Designing a minibinder for prefoldin subunit alpha

Prefoldin subunit alpha is part of a chaperone that delivers unfolded proteins to chaperonins. The site considered here combined a helical surface, rich in glutamates and hydrophobic side chains, with neighbouring beta strands.

The target sequence was: MSGQPTNDELQRLAAQHDEHQAQAEMLAEQIEAIQISIIECERAVNAIDALKDEDEVAALVPIGAGSFMHAKLAKSDRTIISLGSNVSAEMSSDAAKDRLVDRREKLAKILEQMNQTMGELAKRIQAIQAAATKQTQARQPDQAYI

The 71-residue starting binder was: SPKKALVLVDVRDPKTGHESQALFLVKYEDVKDMSPEEAEELARELLRQEGYTDEKEIDEMLTGVHIPKSQ

A model of the two together, with the target as the first chain:
């Protein structure tokens, strides 16, 4: 009495596929956001390192409407970094770098976990697709024989 | 005259639309006489140094380059 489960099974497989696909899309957006945050941390660390011991560096300050003013950066061992929640703090450039490196490392661990979860979702989606293909092939091949 | 300059590169993430700016320290003498075309190629090279290797991705993400130089 298993003939009826094939329609219910295909409907169930389609629902599971849609759910896992939606989860994968959400996770992919989160992965991209974390990757961007990691890149921005790296850019900030590289800027701190590059500007160490540099004086009178030519720079541009944005003033709106795609417009800039010339500025010169004085030599400094101080850096202002965002702590989140619209709060910034000034500290030594070495301390700021340490904080940014730590933030990048924590984000990298989160990214690794998200990538593992994405791999698990991909396997589940493949299994659902294989099960659906098997159900469809069981219903189709009788037309080739007379 | 300055020894170094910060080149400002406007970046847009093609997947999320997130806009940001990348700053690159360069020798002022290397950039002071660049044409707009040379400045764009410099920005592409700087993005490649960050690890972006897909030219299609770089095309979509590069939205501006600005060099602090006299007119």
């Amino acid at each position: 009495m298993s003939g009826q489960p094939t329609n219910d099974e295909l409907q169930r497989l389609a629902a599971q596929h849609d759910e896992h696909q939606a989860q994968a899309e959400m996770l992919a957006e989160q992965i991209e956001a974390i990757q961007i945050s990691i890149i921005e941390c790296e850019r900030a660390v590289n800027a701190i390192d590059a500007l160490k011991d540099e004086d009178e560096v030519a720079a541009l300050v944005p003033i709106g409407a795609g417009s800039f003013m010339h500025a010169k950066l004085a030599k400094s061992d101080r850096t202002i970094i965002s702590l989140g929640s619209n709060v910034s703090a000034e500290m030594s450039s070495d301390a700021a770098k340490d904080r940014l490196v730590d933030r990048r490392e924590k984000l990298a661990k989160i990214l690794e976990q998200m990538n593992q979860t994405m791999g698990e979702l991909a396997k589940r989606i493949q299994a659902i697709q294989a099960a659906a293909t098997k159900q469809t092939q069981a219903r189709q091949p009788d037309q080739a024989y007379i | 005259s300055p020894k170094k300059a910060l080149v400002l590169v406007d970046v847009r993430d093609p997947k999320t639309g997130h806009e940001s700016q990348a700053l690159f320290l360069v020798k002022y003498e290397d950039v002071k006489d660049m044409s707009p075309e040379e400045a764009e190629e410099l920005a592409r090279e700087l993005l490649r140094q960050e690890g972006y290797t897909d030219e299609k991705e770089i095309d979509e993400m590069l939205t501006g380059v600005h060099i602090p130089k006299s007119q």

All structures and binding outcomes were computed, and none was measured. The binder's first strand paired with the target's backbone at Ala58, while its His18 and Glu50 met the target's helix at Glu40 and Arg43. Each mutant was made from, and compared with, the current lead, initially this starting design. Substitutions always refer to the binder.

Gln21→Arg was predicted to make a far poorer binder. Gln21, in the second strand, had no steady target contact, and the mutant could not be placed on the target reliably, so the contacts offered no explanation.

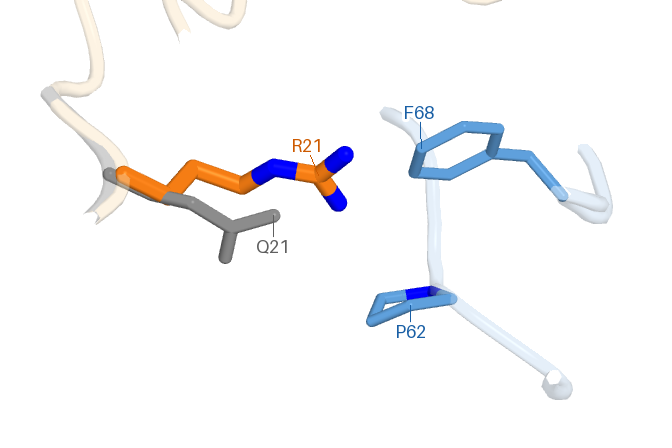
Gln21→Arg overlaid on the earlier design's pose near target Pro62 and Phe68, with the old side chain gray, the new one orange and target residues blue. Throughout, dashed lines are the polar contacts of just the one model drawn; a bond that most other predictions lack is treated as absent in the text.

The Ala22→Gln mutant engaged the target about as strongly as the current lead in the model. Both side chains rested against target Arg43, suggesting room for a larger neutral residue, although the binder's Glu50 lost its salt bridge to that arginine.

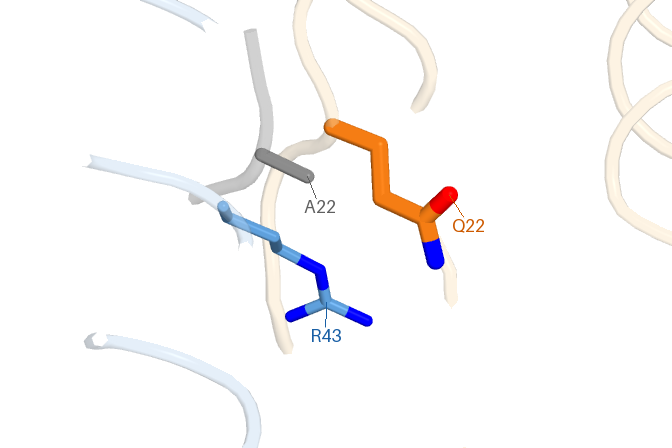
Ala22→Gln beside target Arg43.

With Asp10→Glu and Ala22→Val together, predicted affinity came out ahead, and this became the current lead. Position 10, in the first strand, made no steady target contact either way, and valine kept alanine's contact with target Arg43. Elsewhere, the binder's His66 and Lys69 gained packing against target Leu60 and His70, respectively. Neither substitution could be credited alone.

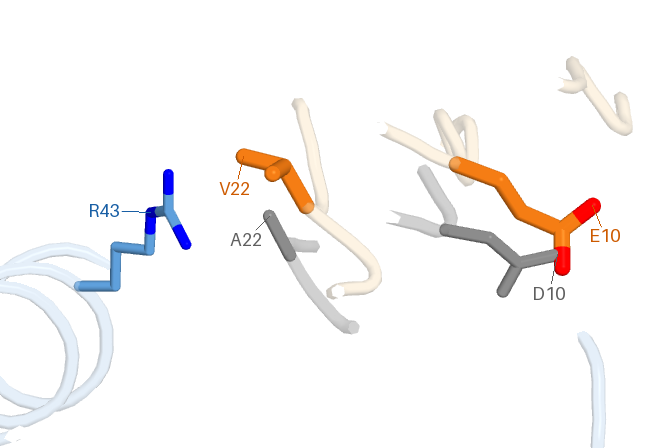
Asp10→Glu and Ala22→Val, with target Arg43.

With Lys15→Arg introduced, computed affinity held steady, and the lead was kept. The lysine, in a loop, had no steady target contact, and arginine only grazed target Glu32 and Gln35, apparently too lightly to matter.

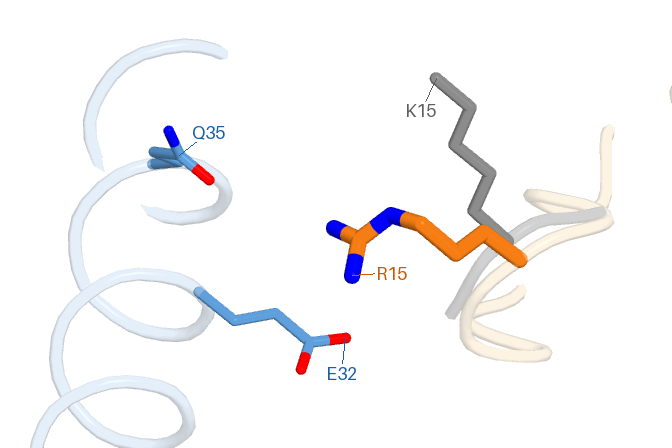
Lys15→Arg near target Glu32 and Gln35.

Leu25→Val was judged worse in predicted binding and was dropped. From the second strand, leucine lay against target Ala50 and Glu54. Valine kept Ala50 but traded Glu54 for Leu51, and its shorter side chain may have filled this patch less well.

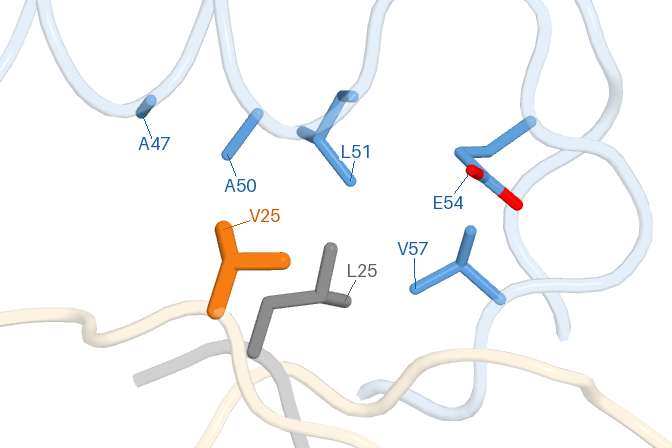
Leu25→Val among target Ala47, Ala50, Leu51, Glu54 and Val57.

Here was the deal with His66→Ser: it was expected to bind far worse. The histidine, in the third strand, had leaned on target Leu60 and Phe68, and with serine the model found no dependable binding arrangement. A small polar side chain probably could not cover those hydrophobic residues as the ring had.

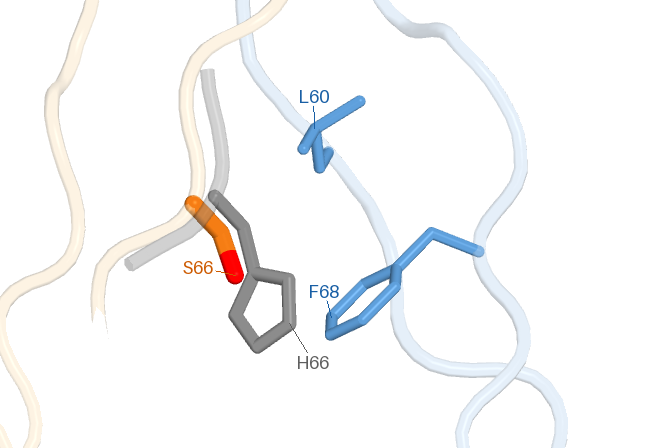
His66→Ser beside target Leu60 and Phe68.

Asp13→Tyr was predicted to make a better binder, and became the current lead. The first-strand aspartate had no steady target contact, whereas tyrosine lay against target Glu32 and Ile36 and hydrogen-bonded to Arg43. The binder's Lys15 also settled against target Ala28 and Glu32. Removing a negative charge near an acidic helix, while adding a ring with a polar tip, plausibly explained the gain.

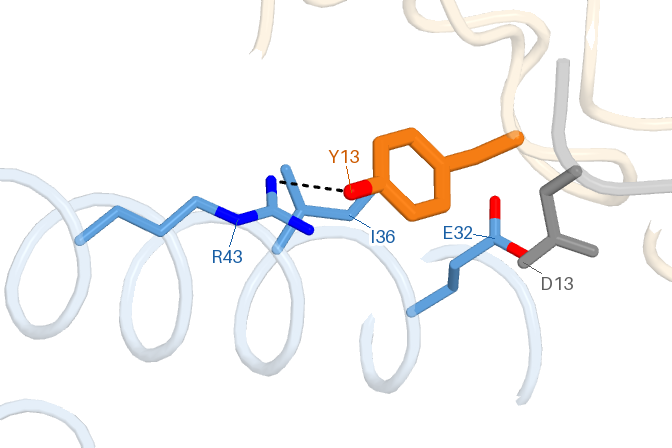
Asp13→Tyr with target Glu32, Ile36 and Arg43.

The Ala5→Val mutant engaged the target less strongly in the model and was set aside. Alanine had just brushed target Val57 and Ala58, and valine pressed against Ala58. However, the binder's Lys4 and Leu6 lost contact with target Val57 and Leu51, respectively, and its Lys69 lost a backbone hydrogen bond to target His70. Extra bulk may have shifted the paired strands.

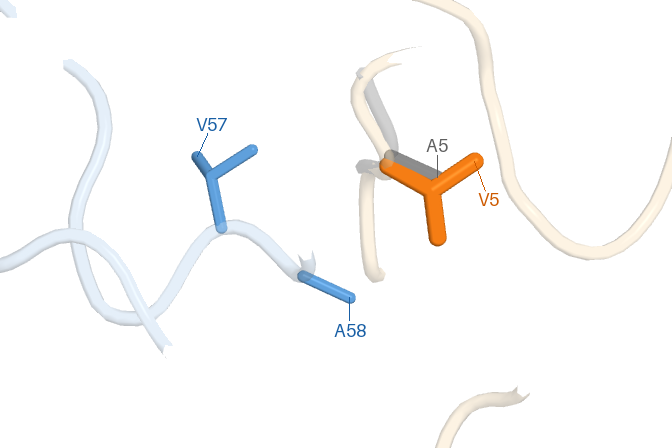
Ala5→Val next to target Val57 and Ala58.

With Val11→Leu and Lys69→Arg, predicted affinity came out even, and neither was carried forward. In the first strand, leucine skimmed target Arg43, where valine had made no steady contact. In the loop at 69, arginine preserved lysine's packing and backbone hydrogen bond with target His70, so little had changed.

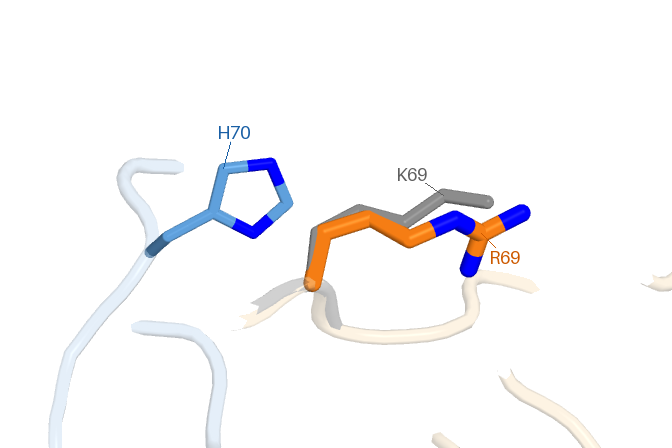
Lys69→Arg beside target His70.

With Leu6→Ala and Tyr13→Trp introduced, computed affinity fell sharply. Alanine kept the backbone bond to target Ala58 and touched Ala59, but gave up leucine's hydrophobic packing on Leu51 and Val57. Tryptophan retained target Glu32 and Ile36 and reached Ile39, but lacked tyrosine's hydrogen bond to Arg43. The binder's Lys4 and His18 also lost their polar links to target Glu54 and Glu40. Either substitution could have been responsible.

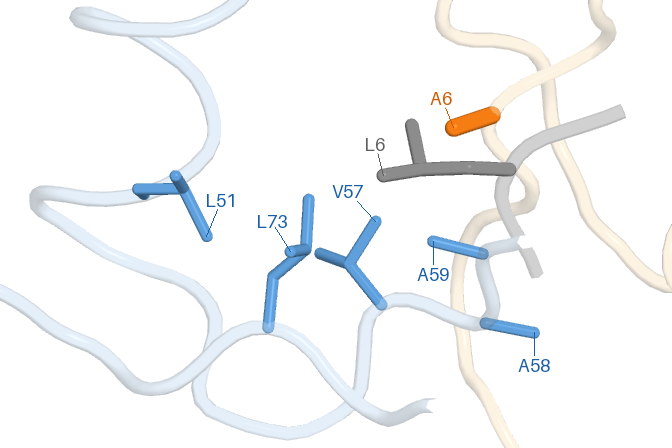
Leu6→Ala among target Leu51, Val57, Ala58, Ala59 and Leu73.

Ala5→Glu with Tyr13→Phe was judged far worse in predicted binding, and no trustworthy complex emerged. Glutamate put bulk and charge beside the strand pairing, while phenylalanine lacked the hydroxyl for bonding to target Arg43. Both were plausible costs, but they could not be separated.

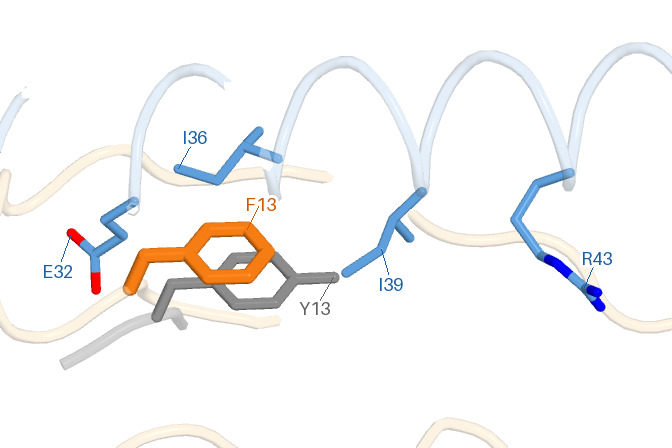
Tyr13→Phe with target Glu32, Ile36, Ile39 and Arg43.

As for Glu45→Ser, it was expected to bind about the same, and was not kept. This position in the binder's first helix made no steady target contact with either side chain, which fitted the result.

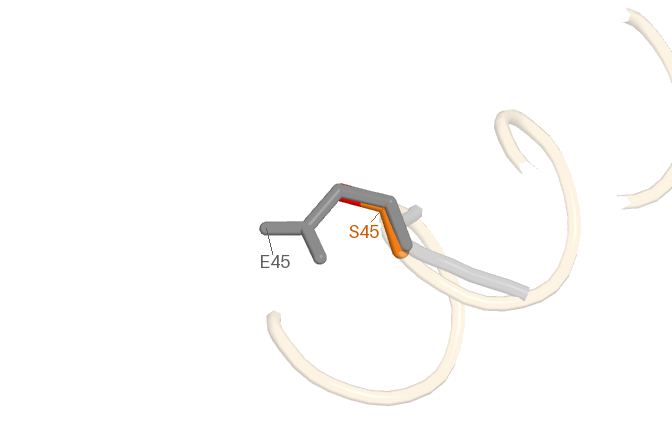
Glu45→Ser, with no target residue close enough to be drawn.

Lys15→Arg with Val22→Ala was predicted to make a better binder, and became the current lead. Arginine lay along target Ala28, Glu29 and Glu32 as lysine by then did, though without lysine's backbone hydrogen bond to Glu32. The restored alanine still touched target Arg43, and the binder's Glu50 gained packing there, perhaps because it had more room. Lys15→Arg alone had been neutral before Tyr13 arrived, so the gain could reflect the new surroundings, the alanine, or both.

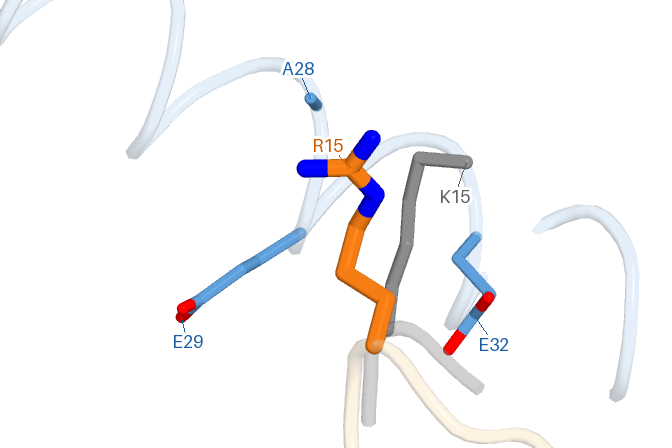
Lys15→Arg along target Ala28, Glu29 and Glu32.

The mutant carrying Thr16→Gln and Glu50→Asp engaged the target far less strongly in the model. In the loop, threonine had nestled against target Glu29 and Glu32, bonding to Glu32 through both backbone and side chain. Glutamine kept a hydrogen bond there but lost the backbone link and moved toward Ala33 and Ile36. The binder's Arg15 left target Ala28 and Glu29, though it gained a salt bridge to Glu32. In the binder's helix, the shorter aspartate kept the salt bridge to target Arg43 but lost the packing. A displaced loop, a looser fit at Arg43, or both may have caused the drop.

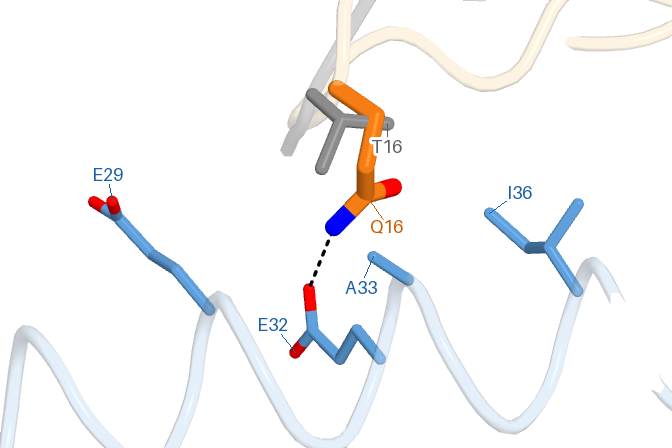
Thr16→Gln with target Glu29, Glu32, Ala33 and Ile36.

With Ala22→Lys and Lys69→Trp, predicted affinity came out far behind. Lysine brought a positive charge close to target Arg43, and the binder's Tyr13 and His18 lost their hydrogen bonds to target Arg43 and Glu40. Tryptophan kept the hold on target His70 and spread onto Ala58, Ala71 and Lys72. Charge repulsion was a plausible cause, though the bulky tryptophan could also have contributed.

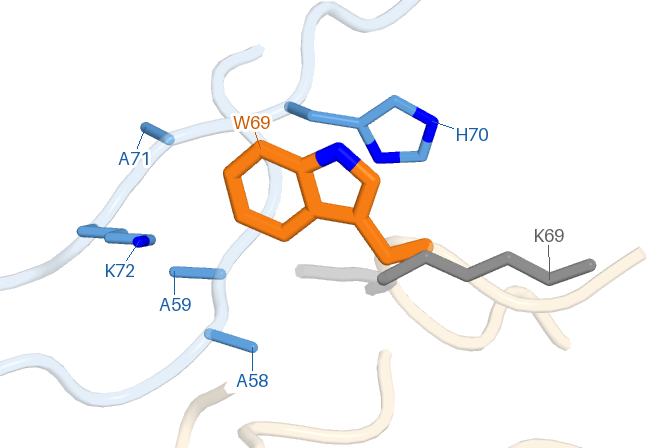
Lys69→Trp among target Ala58, Ala59, His70, Ala71 and Lys72.

With Tyr13→Leu introduced, computed affinity fell, and the lead stood. Leucine still covered target Ile36 and touched Glu32, but could not hydrogen-bond to Arg43, and the binder's His18 slipped off target Ile36. This suggested that hydrophobic packing alone did not replace tyrosine.

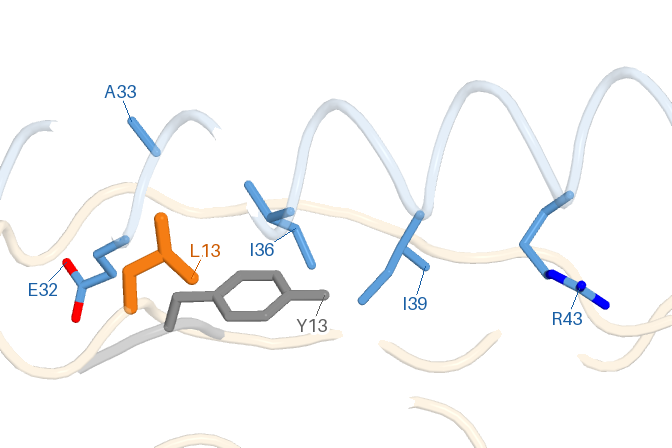
Tyr13→Leu with target Glu32, Ala33, Ile36, Ile39 and Arg43.

The best design overall carried Asp10→Glu, Asp13→Tyr and Lys15→Arg, with position 22 back at alanine. It was predicted to bind far better than the starting design, with a confidently modelled interface.

Its sequence was: SPKKALVLVEVRYPRTGHESQALFLVKYEDVKDMSPEEAEELARELLRQEGYTDEKEIDEMLTGVHIPKSQ

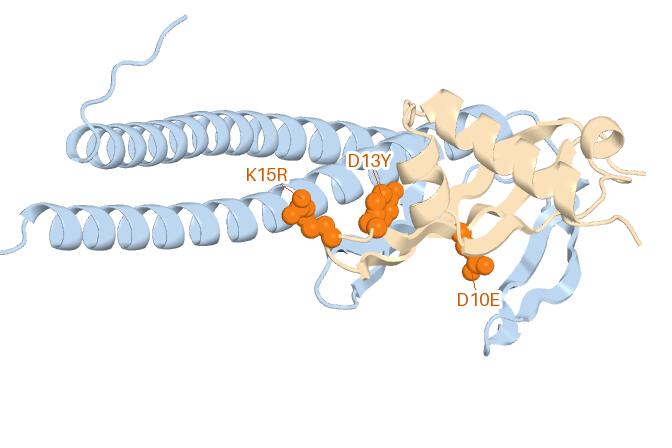
The final complex, with the target pale blue, the binder pale orange and side chains that differ from the start as orange spheres.

Along the target's strands, the predictions favored a binder whose Lys4 and Leu6 paired with the backbone of target Ala58, with a small alanine between them. Lys4 supplied a positive charge for target Glu54, and leucines at 6 and 25 covered the patch around target Leu51. The binder's His66 provided a ring for target Leu60 and Phe68, and either lysine or arginine at 69 suited target His70.

Along the target's helix, they favored tyrosine at binder position 13, packing on target Ile36 and bonding to Arg43. The preferred design also set Arg15 and Thr16 against target Glu29 and Glu32, His18 and Ser20 against Glu40, and Glu50 and a neutral residue at 22 against Arg43. The predictions argued against arginine at 21, extra bulk at 5, shorter side chains at 25 and 66, and leucine or aspartate at 13. Lysine at 22, alanine at 6, glutamine at 16 and aspartate at 50 also looked risky, though each was tried only alongside another substitution.